# Mutational analysis of a minibinder against an ArsR family regulator

The target was a DNA-binding transcriptional regulator of the ArsR family from Lewinellaceae.

Target sequence: MLPNDQNHPPDPDDRRLNIDSEQLRRAVSLLRALNHDLRRDIIELLKSEGKITVTDIFVSLRIEQSVASQHLAILRKAEIVISERDGKYIFYSLDREKLEKIVDFIANLQN

Starting minibinder, 94 residues: DDEAELFELMDEFWEAVLDEDFEEAKRLLRRYYSRLKELGVDVEGEIRSFSRDARNYFRDTYGPEIVEDFEERFGSNDPEVIVEALAELLRRLR

A model of the two together, with the target as the first chain:
């Protein structure tokens, strides 16, 4: 890894050998958000169904709207899901790009 | 439309709680309750479900002592009593 650009301090790739404390805090936040059976169920549902409405989520999982609201907010704060309003419908989907980056970061720590 | 608005209010409430902005959380709680009453949908059922989830979150995050003073009010048949108990709990978190 050869850091040769004009930006200082270095970007995250420049610090690959040094554990970035900000990235580590993000990874901990992600893992904490995933540490709940219902939140994992939501993720699996979005993984299999793609982009679906919030109503589809709480009906499919047989939970109350207020329960879904809580866990979706936690997942969105952790940047695991994206919400999108289209008229009277609110859609949720996985933030696949950000998830892939965090998963790659964690995998590199485990090596 | 009305369902989406109620969901968005509850979603904003939880974002405020997660940001530990308890003044904003109180404002959103009262606005959510006001909208529930205006719409006339199962206000008691919605407030009971919501308060159960909120109670569990605050107990798990801040310890059982924060919720113990409010347990009897969380069991009330009157949604106003439940909402005011939650508002007081949020006030104590500051």
């Amino acid at each position: 890894m050869l850091p040769n650009d004009q930006n200082h301090p270095p970007d995250p790739d420049d610090r690959r050998l040094n554990i970035d404390s900000e990235q580590l805090r993000r990874a901990v936040s992600l893992l904490r958000a995933l540490n709940h059976d219902l939140r994992r169920d939501i993720i699996e549902l979005l993984k299999s169904e793609g982009k679906i409405t919030v109503t589809d989520i709480f009906v499919s999982l047989r939970i109350e709207q207020s329960v879904a609201s809580q866990h979706l907010a936690i997942l969105r704060k952790a940047e695991i899901v994206i919400s999108e309003r289209d008229g009277k419908y609110i859609f949720y989907s996985l933030d696949r790009e950000k998830l892939e980056k965090i998963v790659d970061f964690i995998a590199n720590l485990q090596n | 439309d009305d369902e989406a608005e109620l969901f968005e209010l509850m979603d904003e409430f939880w974002e405020a709680v997660l940001d530990e902005d308890f003044e904003e959380a109180k404002r959103l709680l009262r606005r959510y309750y006001s909208r529930l009453k205006e719409l006339g949908v199962d206000v008691e059922g919605e407030i009971r479900s919501f308060s159960r989830d909120a109670r569990n979150y605050f107990r798990d995050t801040y310890g059982p002592e924060i919720v113990e003073d409010f347990e009897e009010r969380f069991g009330s048949n009157d949604p106003e009593v439940i909402v005011e108990a939650l508002a007081e709990l949020l006030r104590r978190l500051r």

The site centred on the target helix running from Gln65 to Lys77, flanked by Val54, the loop residue Glu64 and the strand residues Arg85, Ile90 and Tyr92. The binder approached it with helices 1 and 3. All structures and all statements about binding came from prediction, not measurement. Each step introduced mutations into the best binder so far, termed the parent sequence, which changed only where noted.

## Helix 1 and helix 3 along the target helix

The first step was Phe7Arg + Asp11Met. Phe7 had rested against target Val54, Gln65, Ser69 and Ile90, while Asp11 formed a salt bridge with target Arg76. Predicted binding was much weaker, and no reliable complex emerged. Placing a charge against a partly nonpolar patch may have contributed, although the mutations were not separated.

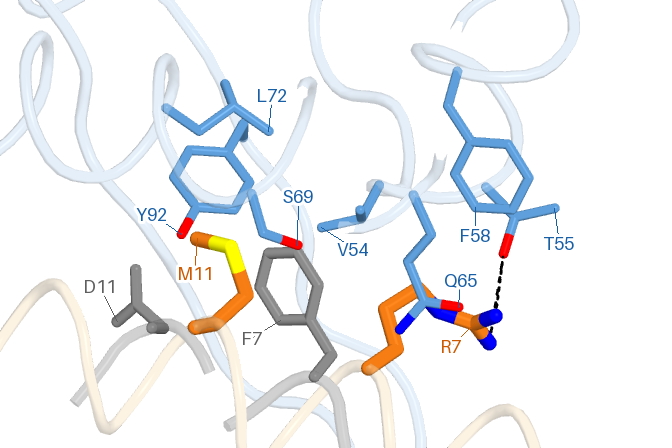
Phe7Arg + Asp11Met near target Val54, Gln65 and Ser69, with old side chains in gray, new ones in orange and target residues in blue. The close-ups each come from a single predicted structure, whose polar contacts are dashed; the text follows the consensus of the predictions, so the two can differ.

Met10Glu replaced a side chain lying against target Ser66 and Ser69. Predicted affinity fell sharply, and the binder could not be placed with confidence. Glutamate probably paid a desolvation cost that methionine avoided.

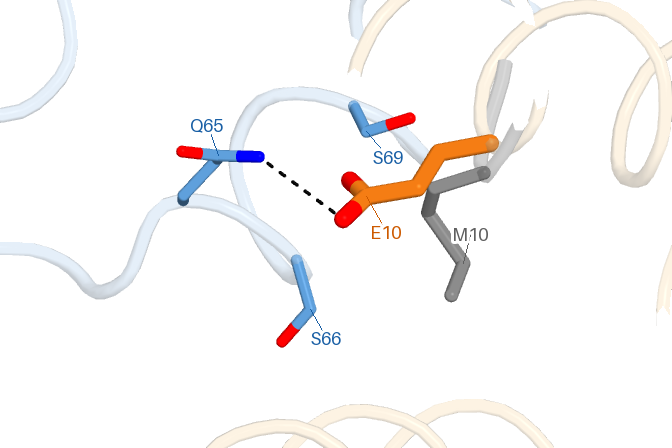
Met10Glu beside target Gln65, Ser66 and Ser69.

Phe7Met + Ser49Arg altered the ring on the target's Val54 and Ile90 patch and a helix 3 serine touching target Glu64. The pair greatly underperformed in silico, leaving the binding mode uncertain. Either the lost ring or the bulky arginine could have been responsible.

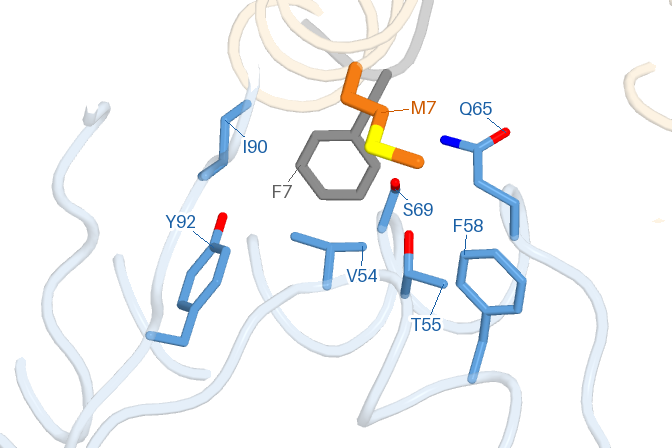
Phe7Met among target Val54, Gln65, Ser69 and Ile90.

Asp19Trp exchanged the helix 1 residue that formed a salt bridge with target Lys77. It was predicted to be harmful. No dependable pose was obtained, but loss of the charge pair was a plausible cause.

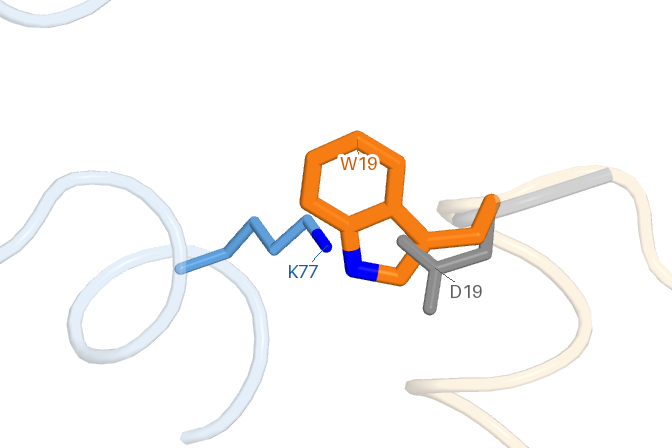
Asp19Trp, laid onto the parent's pose, beside target Lys77.

In helix 3, Asp53Phe changed a residue that leaned on target Val67. Predicted binding weakened greatly, with no well-defined complex. A large, wholly nonpolar ring may have been ill suited to the neighbouring target Ser66 and Gln70.

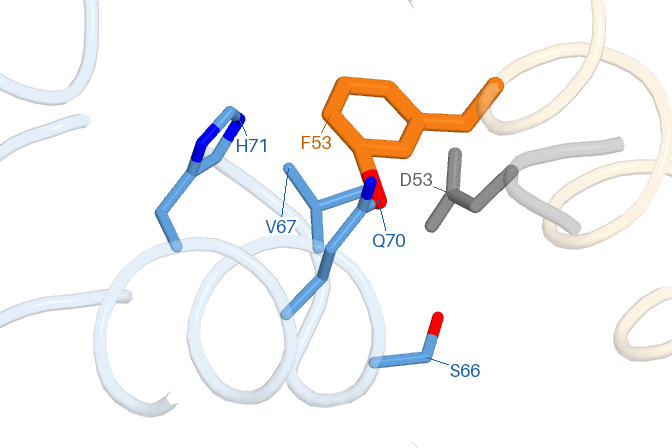
Asp53Phe near target Ser66, Val67, Gln70 and His71.

## Helix 5, outside the contact surface

Arg73Glu reversed the charge of a binder residue with no persistent target contact. Predicted affinity rose, and the variant became the parent sequence. Glu73 made no lasting contact either, but binder Ala4 now touched target Ile90, and binder Arg52 formed a salt bridge with target Glu64, which also lay near the binder's like-charged Asp53. The benefit was presumably indirect.

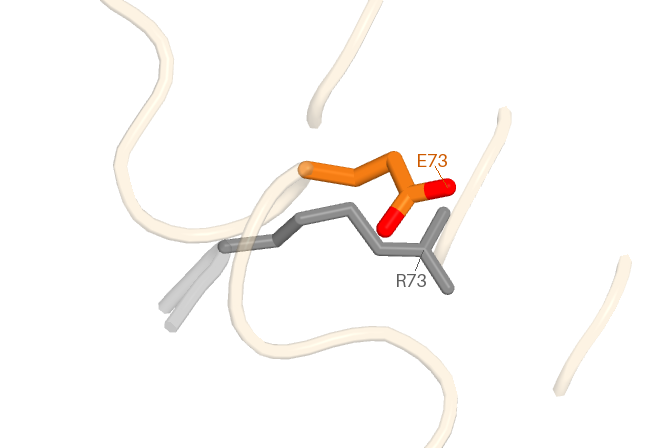
Arg73Glu, with no target residue close enough to be drawn.

## The length of helix 1

Ala4Leu + Asp19Val changed an alanine touching target Lys88 and Ile90, together with the partner of target Lys77. The variant underperformed in silico. Leu4 kept the same neighbours, whereas Val19 only grazed the lysine. Binder Phe7 gained target Leu72, but other helix 1 contacts with target Gln65, Ser69 and Arg85 were lost. The missing salt bridge was a likely factor, consistent with Asp19Trp, though it was not isolated.

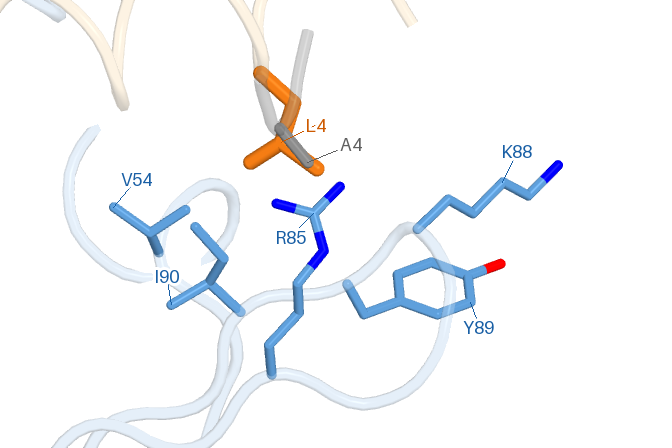
Ala4Leu near target Arg85, Lys88 and Ile90.

Glu3Val + Glu8Ile removed two acids: Glu3 had brushed target Gln65, while Glu8 lay against target Ile90 and paired with target Arg85. Predicted affinity dropped steeply, and no trustworthy pose remained. Losing that charge pair may have mattered, but neither mutation was tested alone.

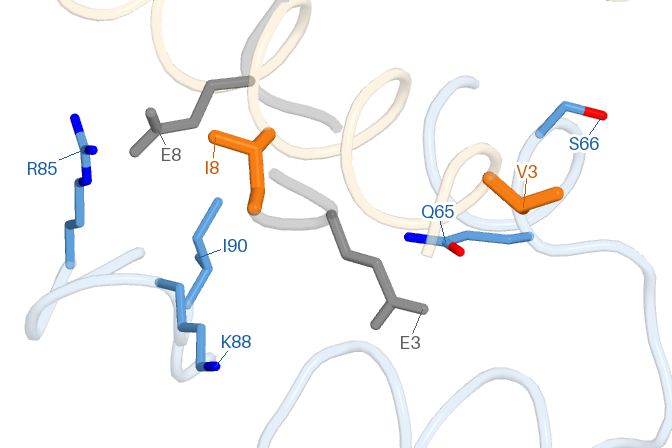
Glu3Val + Glu8Ile with target Gln65, Arg85, Lys88 and Ile90.

Trp14Asn shortened the residue covering target Ser69 and Gln70. This was predicted to be very harmful, and the binder's placement became uncertain. Asparagine probably could not replace the broad surface of the indole ring.

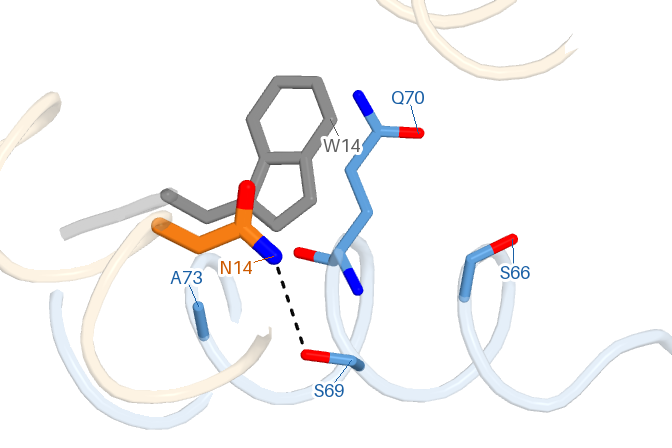
Trp14Asn beside target Ser69, Gln70 and Ala73.

## Helix 3 and the Glu64 edge of the target

Ser49Ala + Asp53His replaced a serine hydrogen-bonded to target Glu64 and an aspartate that sat near the same acid while bonding to target Ser66. Predicted binding was much stronger, and both mutations entered the parent sequence. Ala49 rested on target Glu64, and His53 met target Val67 and made a backbone hydrogen bond with target Gln70. Helix 1 gained contacts with target Thr55 and Leu72, while binder Ala4 and Met10 lost some packing. Relief of charge repulsion was a plausible explanation, though the credit could not be divided.

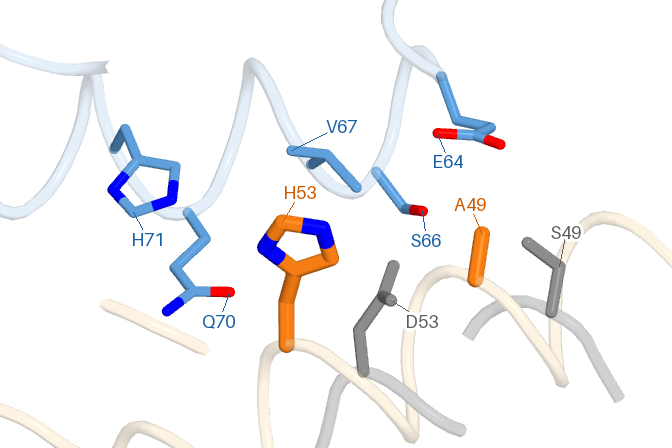
Ser49Ala + Asp53His near target Glu64, Ser66, Val67 and Gln70.

## The contact face of helix 1

Glu3Thr + Trp14Asp altered Glu3, then touching target Thr55, Phe58 and Gln65, and the tryptophan lying on target Gln70. The pair underperformed badly in silico and gave no reliable complex. Loss of the indole could have sufficed, judging from Trp14Asn.

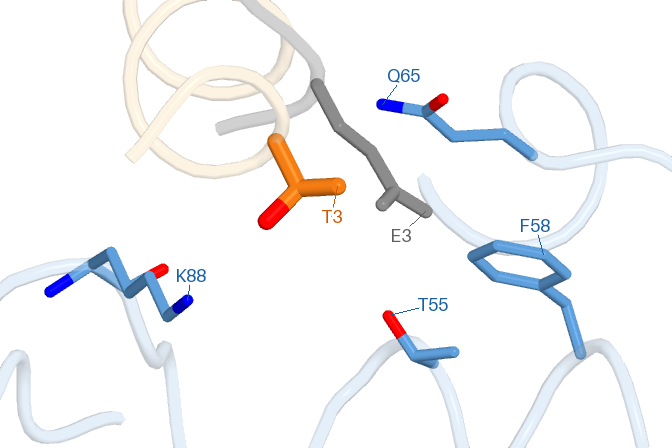
Glu3Thr, laid onto the parent's pose, near target Thr55, Phe58 and Gln65.

Phe7Ser removed a ring surrounded by target Val54, Gln65, Ser69, Leu72, Ile90 and Tyr92. A large fall in predicted affinity followed. Ser7 reached only target Gln65, and binder Asp11 lost its salt bridge while gaining a hydrogen bond to target Ser69. Serine apparently left the hydrophobic pocket unfilled.

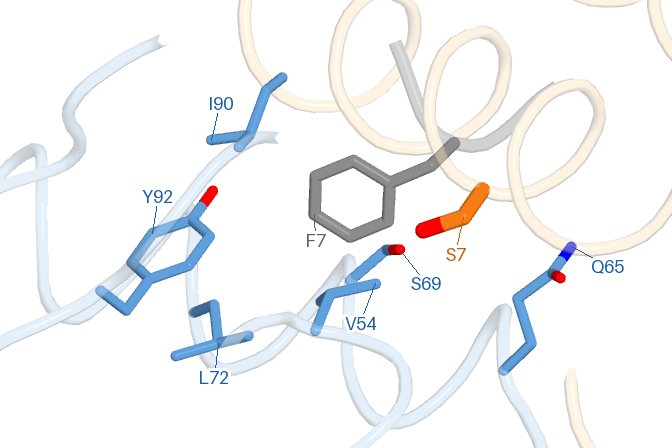
Phe7Ser among target Val54, Gln65, Leu72, Ile90 and Tyr92.

Asp11Val replaced an acid that paired with target Arg76 and made a backbone hydrogen bond with target Ser69. The mutation was predicted to be helpful and was carried forward. Val11 nestled against target Ser69 and Ala73, and the binder's N-terminal end gained contacts with target Arg85, Lys88 and Ile90 as Glu3 lost its hydrogen bonds. Compact nonpolar packing seemingly outweighed the salt bridge.

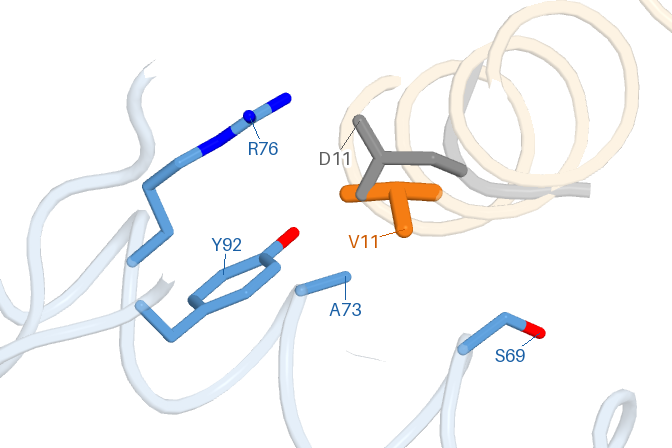
Asp11Val beside target Ser69, Ala73 and Arg76.

Asp19Arg reversed the charge of the residue paired with target Lys77. Predicted binding became far weaker. Arg19 found no stable partner, and binder Glu15 also lost touch with the lysine. As with the earlier substitutions here, the salt bridge was probably missed, and repulsion may have added to the cost.

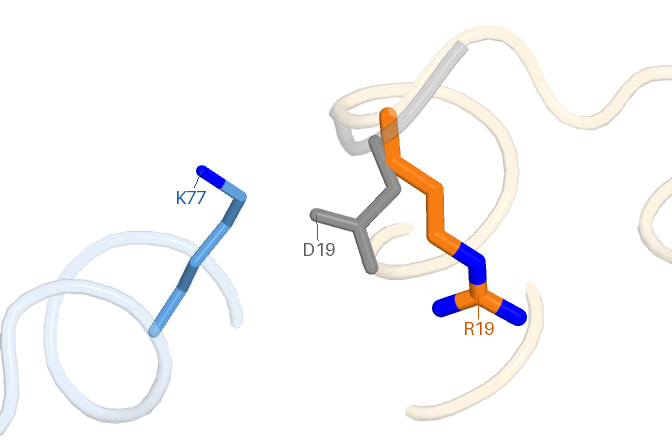
Asp19Arg beside target Lys77.

## Polar and aromatic contacts across both helices

Arg52Phe removed the helix 3 salt bridge to target Glu64. It was predicted to be harmless but offered no gain, so the parent sequence was retained. Phe52 made no sustained target contact, suggesting that this charge pair contributed little.

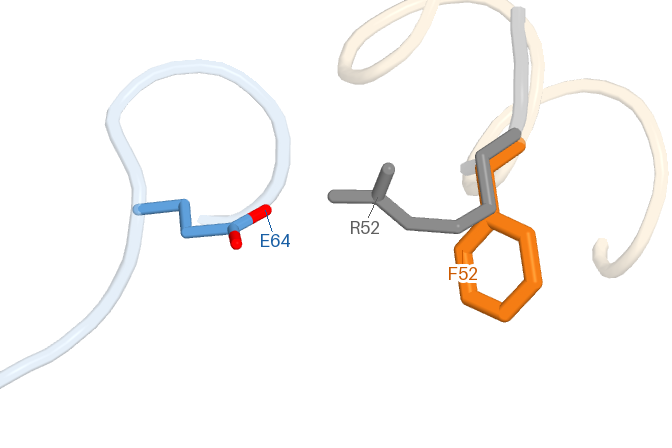
Arg52Phe near target Glu64.

Trp14Val replaced the indole that covered target Ser69 and Gln70 and hydrogen-bonded to the serine. Predicted affinity fell greatly, and the complex was poorly defined. Hydrophobicity alone seemed insufficient, since valine failed as the small polar residues had.

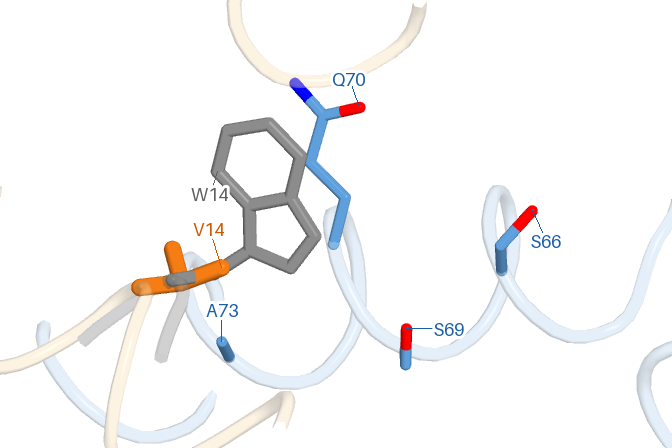
Trp14Val near target Ser66, Ser69, Gln70 and Ala73.

Phe7Leu + Glu12His changed the ring in the target's Val54, Leu72 and Ile90 pocket and a glutamate that scarcely reached target Arg76. The combination was predicted to be very harmful. His12 hydrogen-bonded to that arginine, but Leu7 retained only target Val54 and Gln65, and binder Trp14 lost its hydrogen bond. Incomplete filling of the pocket would agree with Phe7Ser, although a cost from His12 could not be excluded.

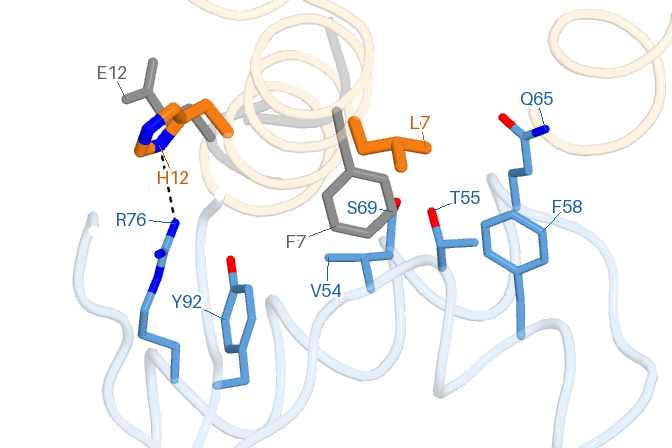
Phe7Leu + Glu12His with target Val54, Gln65, Ser69 and Arg76.

His53Thr shortened a residue that touched target Ser66, Val67 and Gln70 and hydrogen-bonded to the glutamine. It outperformed the parent sequence in silico and was kept. Thr53 preserved the packing but bonded to target Ser66, which also gained contacts with binder Met10 and Ala49, while binder Trp14 reached target Ala73. A small, neutral, polar side chain may have let both helices settle more closely.

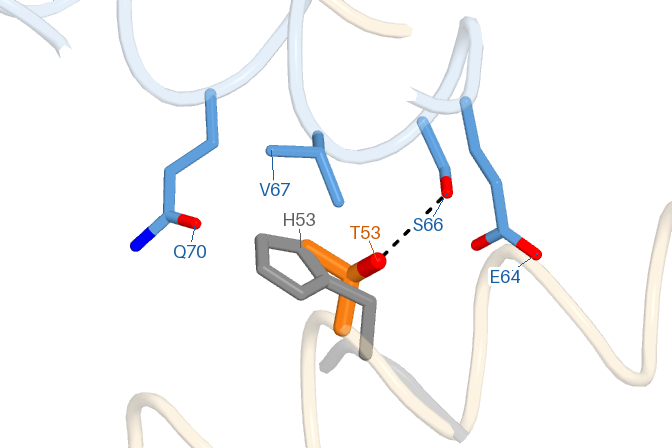
His53Thr beside target Glu64, Ser66, Val67 and Gln70.

## The interface as a whole

The best design carried Asp11Val + Ser49Ala + Asp53Thr + Arg73Glu, and its predicted binding was much stronger than that of the starting minibinder.

Final sequence: DDEAELFELMVEFWEAVLDEDFEEAKRLLRRYYSRLKELGVDVEGEIRAFSRTARNYFRDTYGPEIVEDFEEEFGSNDPEVIVEALAELLRRLR

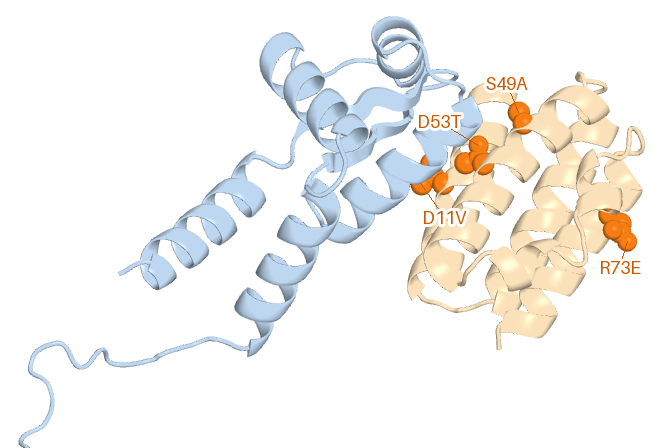
The whole final complex, with the target in pale blue, the binder in pale orange and side chains that differ from the start as orange spheres.

On binder helix 1, the predictions favored phenylalanine at position 7 in the target's Val54, Leu72 and Ile90 pocket, tryptophan at 14 across target Ser69 and Gln70, and aspartate at 19 opposite target Lys77. They preferred methionine to glutamate at 10, and valine to aspartate at 11. Binder Glu15 and Leu18 also contacted the target but were never varied, and Glu8 was changed only in combination.

On helix 3, the predictions favored small, neutral residues: threonine at 53, with alanine at 49, whose own contribution was not isolated. Arg52 appeared dispensable, and away from the interface glutamate was preferred to arginine at binder position 73. The computed results argued against replacing either aromatic anchor, putting an acid at 10, removing the acid at 19, or placing phenylalanine at 53.